# Mutating a nanobody against a Klebsiella LysR regulator

The target was a LysR family transcriptional regulator from Klebsiella pneumoniae, possibly a single domain of it. The site was mostly helical and mixed hydrophobic side chains with arginines and aspartates.

Target sequence: MREELDFKSLRFFSALYRLGNVSPAADALDISQPTGSLLLKKLRDHFADPLFVRVGQRMIPTPRADAIAPHHLDSSPACR

Starting nanobody: QVQLVESGGGSAQPGGSLRLSCAVSGSGFTPLLMGWFRQAPGKQRELVARISRSGSRKNYADSVKGRFTISRDNGWNTVYLQSNSLKPEDSAVYYCNVHVLPDGTYYIDDYWGQGTQVTVSS

Co-folded model of the target and the binder:
């Protein structure tokens, strides 16, 4: 049984999804970049998926991450 | 409901200055990351500057470093771009972009201003 995700990890997922990289996602939440990386690791362990993969200078969501993202956020994620 | 009001655009001479403002109004959310993008005709929209919620971390495009300064006033939920030593290549429509956290959620949304024209004469 996986440990339940906390609010902090879910906010970081949303920030990374919207901003496309760890650094600006961490900035949006006023956390350090190392803390952001630990939250990404926690998310990856929880969903058993990379969720985001680096392509050049950007972090691109996987299909699993797209499925998790909130529908009401106008999340046409791969085309953004 | 989030509303953005941009101001401060207009015309300038080379070497001149303009100060752009973007006020975030509404209730039920917390403004987080704020920033400015610009788009010149025939070009892709590009990041100009971005500032963290606390104001402690700032990021600038290389083309504006040393000339532009981003700041924010959290008492008025307003972000500013002080644009000094303006060049003709700075001419573009400037867009405010604000990330928010709606109350009682963990999902981050972002909003864009309508754009304000900056024109630097050659």
């Amino acid at each position: 049984m996986r440990e339940e995700l906390d609010f902090k990890s879910l906010r970081f997922f949303s920030a990374l999804y919207r901003l496309g990289n760890v650094s600006p996602a961490a900035d949006a939440l006023d956390i350090s970049q190392p803390t952001g990386s630990l939250l990404l690791k926690k998310l990856r362990d929880h969903f058993a998926d990379p969720l985001f993969v680096r392509v050049g200078q950007r972090m691109i969501p996987t299909p699993r991450a797209d499925a998790i993202a909130p529908h009401h956020l106008d999340s046409s994620p791969a085309c953004r | 409901q989030v509303q953005l009001v941009e101001s401060g655009g207009g015309s300038a001479q080379p070497g001149g200055s303009l100060r752009l403002s973007c006020a975030v109004s509404g209730s039920g959310f917390t403004p987080l990351l704020m920033g400015w993008f610009r788009q010149a005709p025939g070009k892709q929209r590009e990041l100009v500057a971005r500032i963290s919620r606390s104001g402690s971390r700032k990021n600038y495009a290389d083309s504006v470093k040393g000339r532009f300064t981003i700041s924010r006033d959290n008492g008025w939920n307003t972000v500013y771009l002080q644009s000094n030593s303006l060049k003709p290549e700075d001419s573009a429509v400037y867009y405010c972009n604000v990330h928010v956290l709606p109350d009682g959620t963990y999902y981050i949304d972002d909003y864009w201003g309508q754009g304000t024209q900056v024109t630097v004469s050659s």

All structures and binding outcomes here were predicted by computer, and none was measured. Residues were numbered sequentially along each chain, not by an antibody scheme.

Initially, the nanobody's CDR1 loop placed Leu33 against target Leu19, Asp27 and Ala28, while CDR2 faced target Asp27 and Asp30. CDR3 ran along the target from Phe7 to Leu19 and reached its Pro70 and Leu73. Each step mutated the incumbent, the best nanobody so far, and was compared with it.

## Step 1: Leu32Tyr + Ser52Leu + Tyr107Arg + Asp109Val

Computed binding went down sharply with these mutations, and the starting design stayed. They spanned all three loops, replacing side chains that had grazed target Ala28 (Leu32) or rested on target Asp27 (Ser52) and Leu73 (Tyr107, Asp109). The variant could not be placed reliably, so no individual cause emerged.

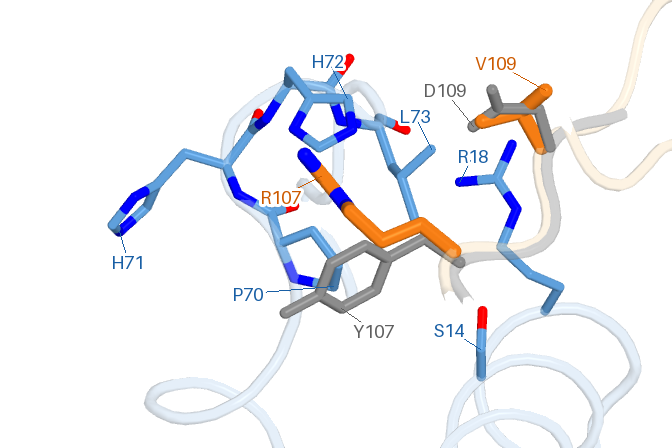
Tyr107Arg and Asp109Val laid onto the earlier pose, with old side chains gray, new ones orange, and target residues including Arg18, Pro70 and Leu73 blue. Here and below, any dashes link polar atoms that lie close in one sampled model; the text counts only contacts that most of the models share.

## Step 2: His99Tyr

His99Tyr sent computed binding up and was carried forward. This CDR3 residue lay against target Leu19 both before and after. The larger ring may have covered the leucine better, although it gained no new partner.

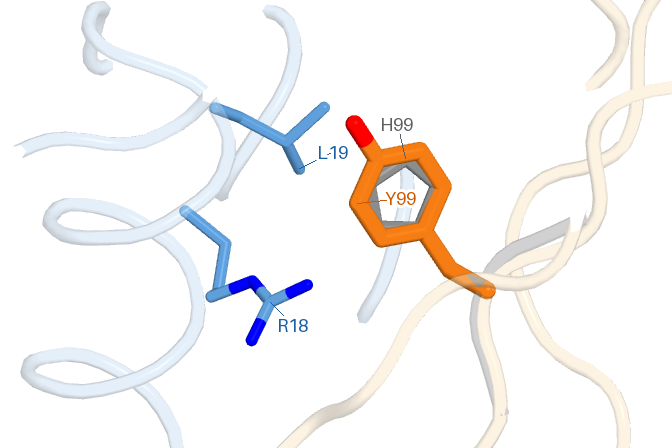
His99Tyr beside target Arg18 and Leu19.

## Step 3: Leu33Ala + Arg53Gln + Leu101Ala + Tyr107Trp

This set drove computed binding far down and was discarded. Binder Ala33 kept target Ala28 but lost Leu19 and Asp27, while binder Gln53 and Ala101 now only brushed target Asp30 and Arg11, respectively. Binder Trp107 added target Phe13 and Ser14, a gain perhaps outweighed by shortening the leucines.

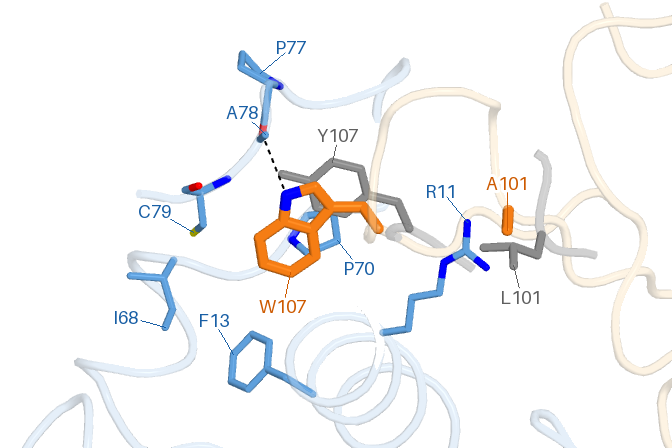
Tyr107Trp and Leu101Ala with target Arg11, Phe13 and Pro70.

## Step 4: Arg57Glu

With Arg57Glu alone, computed binding went down steeply. The CDR2 arginine had formed a salt bridge with target Asp27 and hydrogen bonds to the target backbone at Ala26 and Ile31. Glutamate lost these and put a negative charge beside that aspartate, making repulsion a likely contributor.

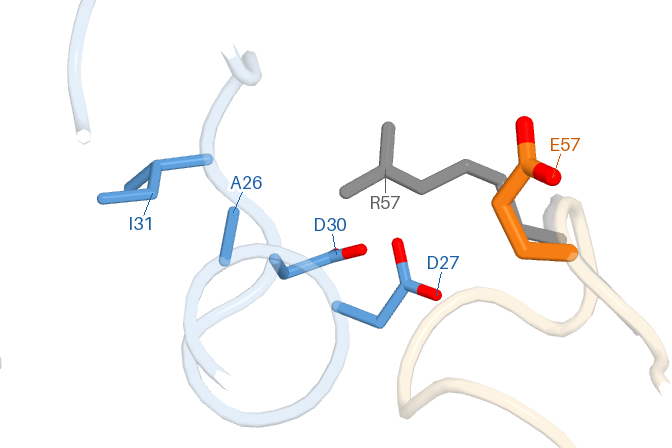
Arg57Glu near target Ala26, Asp27, Asp30 and Ile31.

## Step 5: Leu101Trp + Tyr106Asp + Ile108Glu + Asp109Val

These CDR3 mutations took computed binding far below the incumbent's. Binder Leu101, Tyr106 and Ile108 had together covered target Leu10, Arg11 and Ala15, and binder Asp109 had paired with target Arg18. No dependable pose resulted. Putting acids on nonpolar surface while removing a salt bridge was a plausible cause.

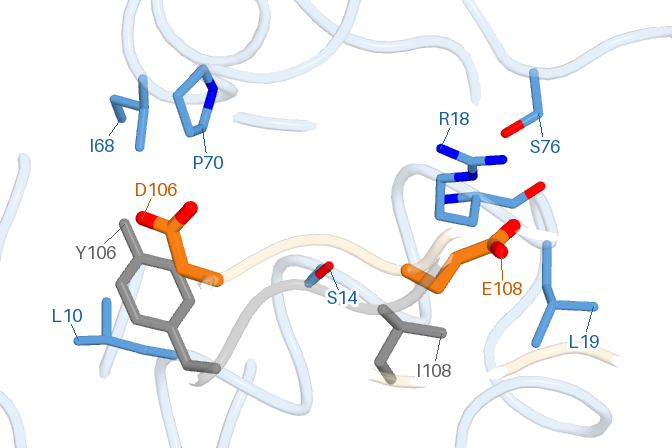
Ile108Glu and Tyr106Asp overlaid on the earlier pose, near target Leu10, Ser14 and Arg18.

## Step 6: Pro102Phe

Computed binding went up with Pro102Phe, giving a new incumbent. Neither residue touched the target consistently, so direct contact did not explain the gain. Replacing a rigid proline may have let CDR3 settle differently. Elsewhere, binder Tyr99 reached target Arg18, and binder Ser52 traded contact with target Asp27 for a hydrogen bond to Asp30.

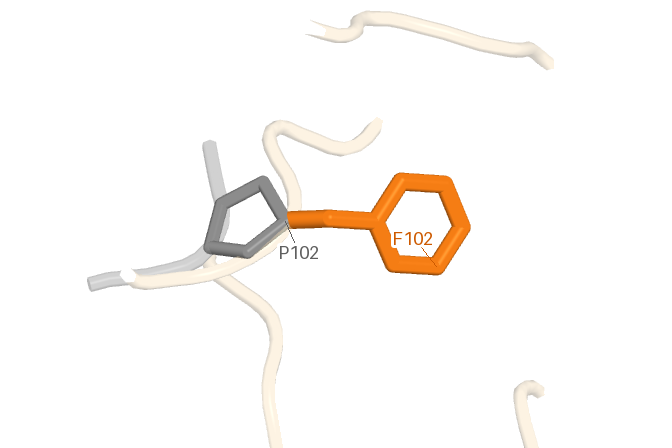
Pro102Phe, with no target residue near enough to draw.

## Step 7: Ser56Lys + Arg57Lys + Tyr106Val + Asp110Gly

Together these mutations moved computed binding up, and all were kept. Binder Lys57 preserved the salt bridge to target Asp27 but lost the backbone bond to target Ile31. Binder Val106 stayed on target Leu10 and Arg11 and added Phe7, while a backbone bond to target Ser14 passed to binder Ile108. Binder Lys56 and Gly110 made no lasting contact. Credit could not be assigned to any one mutation.

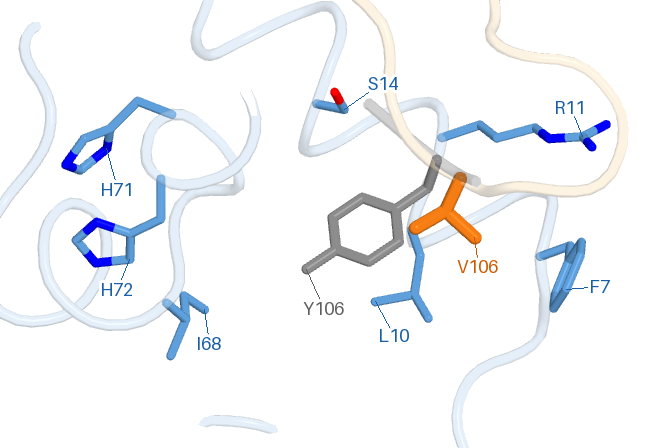
Tyr106Val with target Phe7, Leu10, Arg11 and Ser14.

## Step 8: Leu33Tyr

Leu33Tyr brought computed binding sharply down. The CDR1 leucine had nestled among target Leu19, Pro24, Asp27 and Ala28. The variant had no trustworthy pose, but a long, rigid ring was probably too bulky for that space.

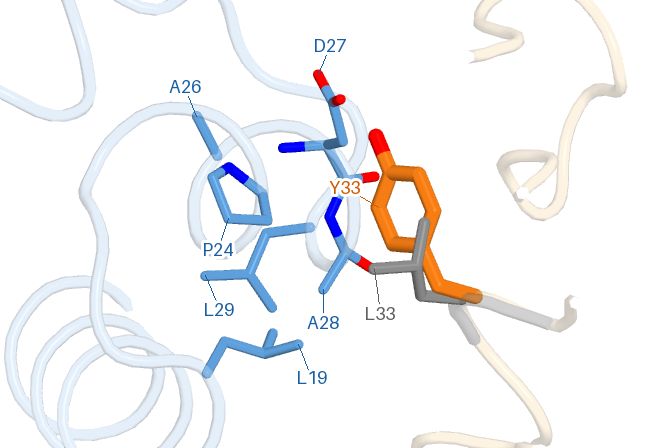
Leu33Tyr superimposed on the earlier pose, among target Leu19, Pro24, Asp27 and Ala28.

## Step 9: Leu33Ile + Ser54Thr + Phe102Lys + Val106Met

Computed binding fell a long way with this combination. The pose shifted, binder Ile33 lost target Asp27, and binder Thr54 lost the backbone hydrogen bond to target Asp30, though it still bonded through its side chain. Binder Met106 kept valine's partners, and Lys102 found no steady one. Even conservative swaps may have disturbed the fit, but none was tested alone.

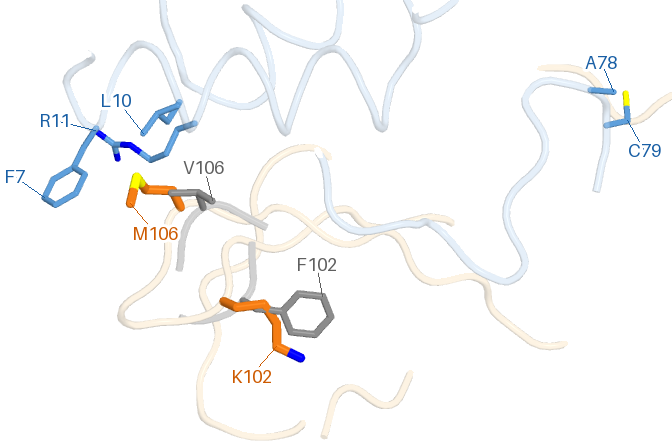
Val106Met and Phe102Lys with target Phe7, Leu10 and Arg11.

## Step 10: Arg53Val + Ser54Gly + Phe102Gln + Tyr107Leu

Here computed binding went down heavily. In the incumbent, Ser54 had hydrogen-bonded to target Asp30 and Tyr107 had covered target Pro70 and Leu73, whereas binder Arg53 and Phe102 made little contact. Losing the serine hydroxyl and the rings could have mattered, but the variant's placement was too uncertain to tell.

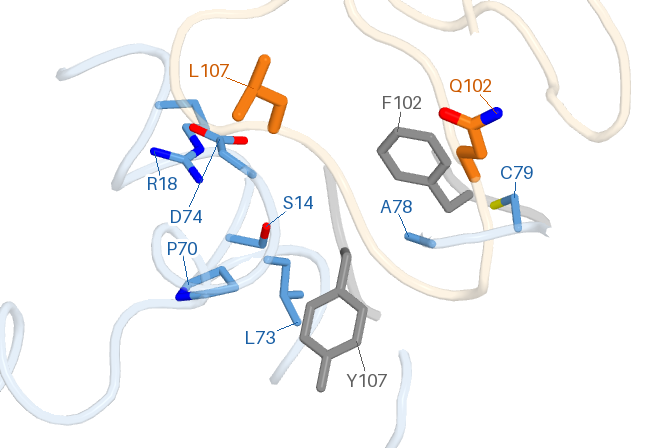
Tyr107Leu and Phe102Gln laid onto the earlier pose, with target Pro70, Leu73 and Ala78.

## Step 11: Thr105Trp

After Thr105Trp, computed binding went down. This CDR3 position kept its backbone hydrogen bond to target Arg11, so the contacts left the decline unexplained.

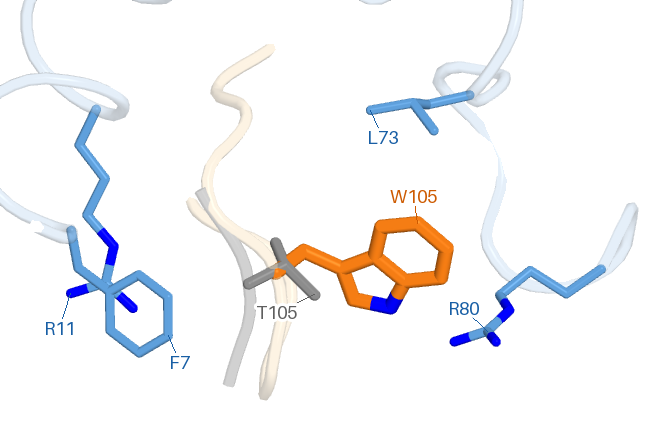
Thr105Trp near target Phe7, Arg11, Leu73 and Arg80.

## Step 12: Tyr107Asp

Tyr107Asp sent computed binding far down. The CDR3 tyrosine had lain over target Pro70 and Leu73, and with aspartate no convincing complex was predicted. A short, charged side chain that prefers water was presumably a poor cover for this nonpolar patch.

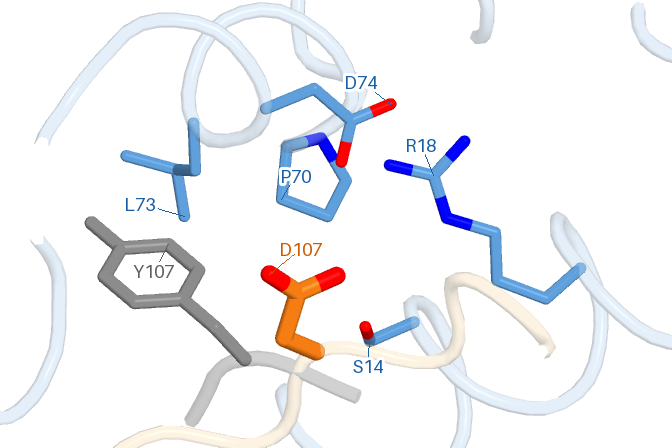
Tyr107Asp overlaid on the earlier pose, beside target Pro70, Leu73 and Asp74.

## Step 13: Phe102Ser

Computed binding went down with Phe102Ser. Neither side chain held a stable target contact. Since phenylalanine outdid both proline and serine, its advantage probably went beyond removing proline, perhaps because the ring helped organize CDR3.

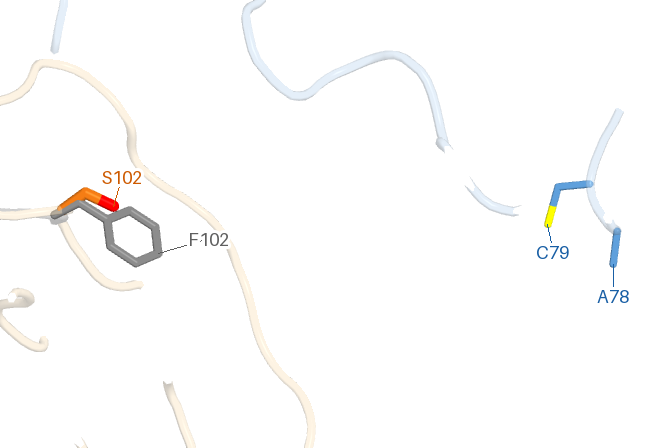
Phe102Ser with target Ala78 and Cys79.

## Step 14: Arg53Lys + Gly104Arg + Thr105Tyr + Tyr107Gln

A large fall in computed binding followed these mutations. Binder Tyr105 lost the backbone bond to target Arg11, and binder Gln107 kept target Pro70 but exchanged Leu73 for His72. Binder Lys53 and Arg104 made little or no contact. A loosened CDR3 was one possible explanation.

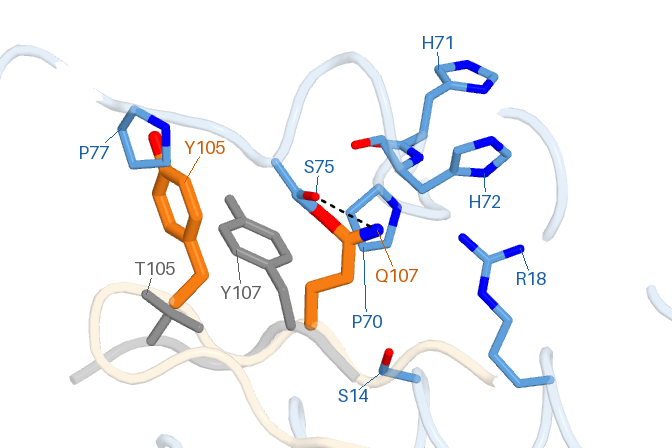
Tyr107Gln and Thr105Tyr with target Ser14, Pro70 and His72.

## Step 15: Arg53Lys + Leu101Gly + Val106Asp + Ile108Leu

Computed binding dropped steeply for this variant. Binder Lys53 settled against target Asp30, but binder Gly101 scarcely reached target Arg11, and binder Leu108 lost target Ser14. Binder Asp106 gained a backbone bond to that serine while placing a charge against target Phe7 and Leu10, where shedding its water was probably costly.

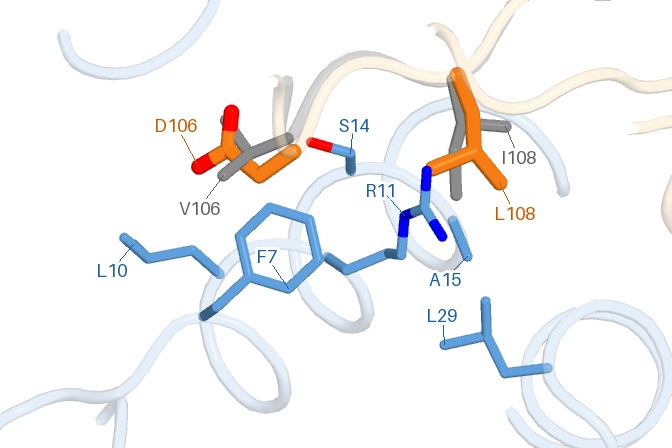
Val106Asp and Ile108Leu with target Phe7, Leu10, Arg11 and Ser14.

## Step 16: Leu32Thr + Ser52Asp + Asp103Val + Ile108Phe

These mutations pushed computed binding far down. Binder Asp52 replaced a hydrogen bond to target Asp30 with a like charge, and binder Ser54 also lost its bonds there, suggesting repulsion. Binder Phe108 spread toward target Leu19 and Ala28 but lost the backbone bond to target Ser14. Contacts at binder positions 32 and 103 were unchanged.

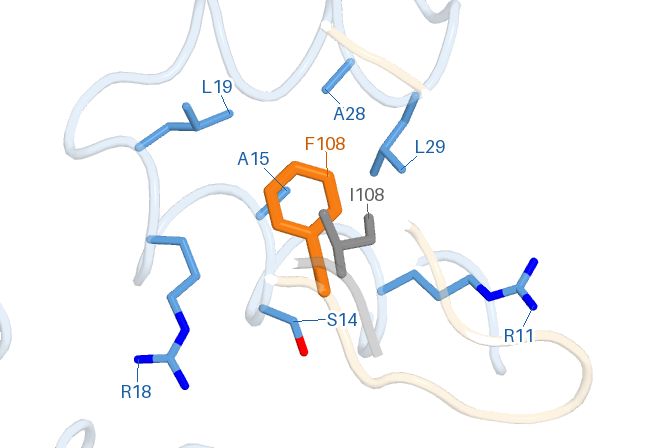
Ile108Phe with target Ser14, Arg18, Leu19 and Ala28.

## Step 17: Ile108Phe

With Ile108Phe alone, computed binding went down. The ring again reached target Leu19 and Ala28, at the expense of target Arg11 and the backbone bond to target Ser14. Wider reach apparently did not make up for isoleucine's fit. The larger drop in step 16 suggested that the accompanying mutations had done further harm.

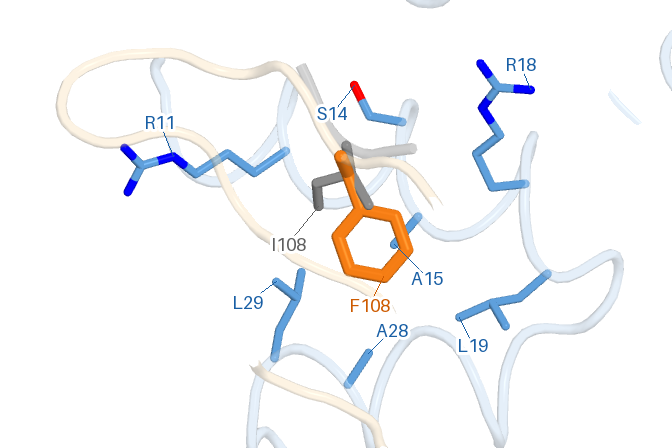
Ile108Phe among target Arg11, Ser14, Ala15 and Leu19.

## Step 18: Thr105Glu

Thr105Glu took computed binding down sharply. The backbone bond to target Arg11 survived, but the glutamate formed no salt bridge. The pose shifted and binder Val106 lost that arginine, hinting that threonine had helped to seat the loop.

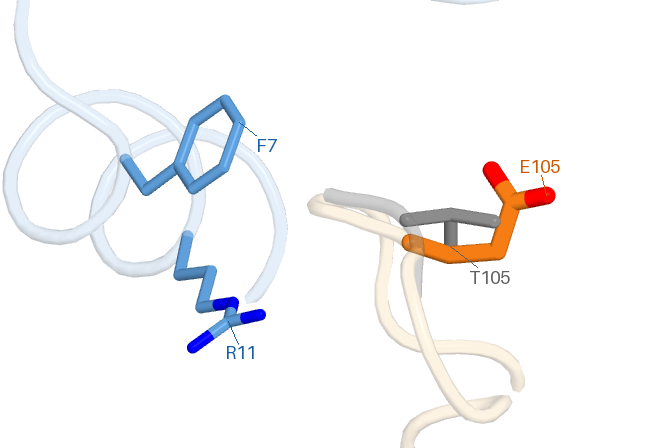
Thr105Glu beside target Phe7 and Arg11.

## The resulting nanobody

The best design was the incumbent from step 7, with computed binding far above that of the starting nanobody. It carried Ser56Lys + Arg57Lys + His99Tyr + Pro102Phe + Tyr106Val + Asp110Gly.

Final sequence: QVQLVESGGGSAQPGGSLRLSCAVSGSGFTPLLMGWFRQAPGKQRELVARISRSGKKKNYADSVKGRFTISRDNGWNTVYLQSNSLKPEDSAVYYCNVYVLFDGTVYIDGYWGQGTQVTVSS

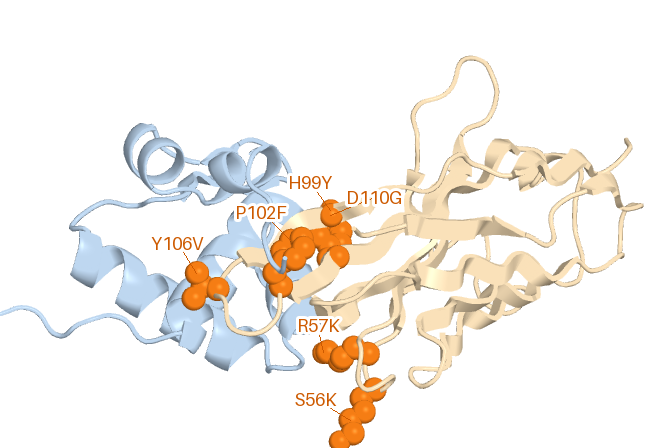
The whole final complex, with the target pale blue, the binder pale orange and side chains that differ from the start as orange spheres.

## What this target wanted from a binder

Opposite target Asp27 and Asp30, the predictions favored a positive side chain at binder position 57 and small hydrogen-bonding serines at 52 and 54. Around target Leu19, they favored leucine at binder position 33 and tyrosine at 99.

In CDR3, the favored design laid hydrophobic Leu101, Val106 and Ile108 along the target helix, secured by backbone bonds from binder Thr105 and Ile108. Binder Tyr107 covered target Pro70 and Leu73, and binder Asp109 paired with target Arg18. Binder Phe102 was preferred despite lacking steady contact. Evidence for binder positions 52, 54, 101, 106 and 109 was less direct, since they were mutated only in combinations.

The predictions argued against acids at binder positions 57, 105 and 107, and more tentatively at 52, 106 and 108. They also disfavored bulky rings at binder positions 33, 105 and 108, even where a ring reached more of the target.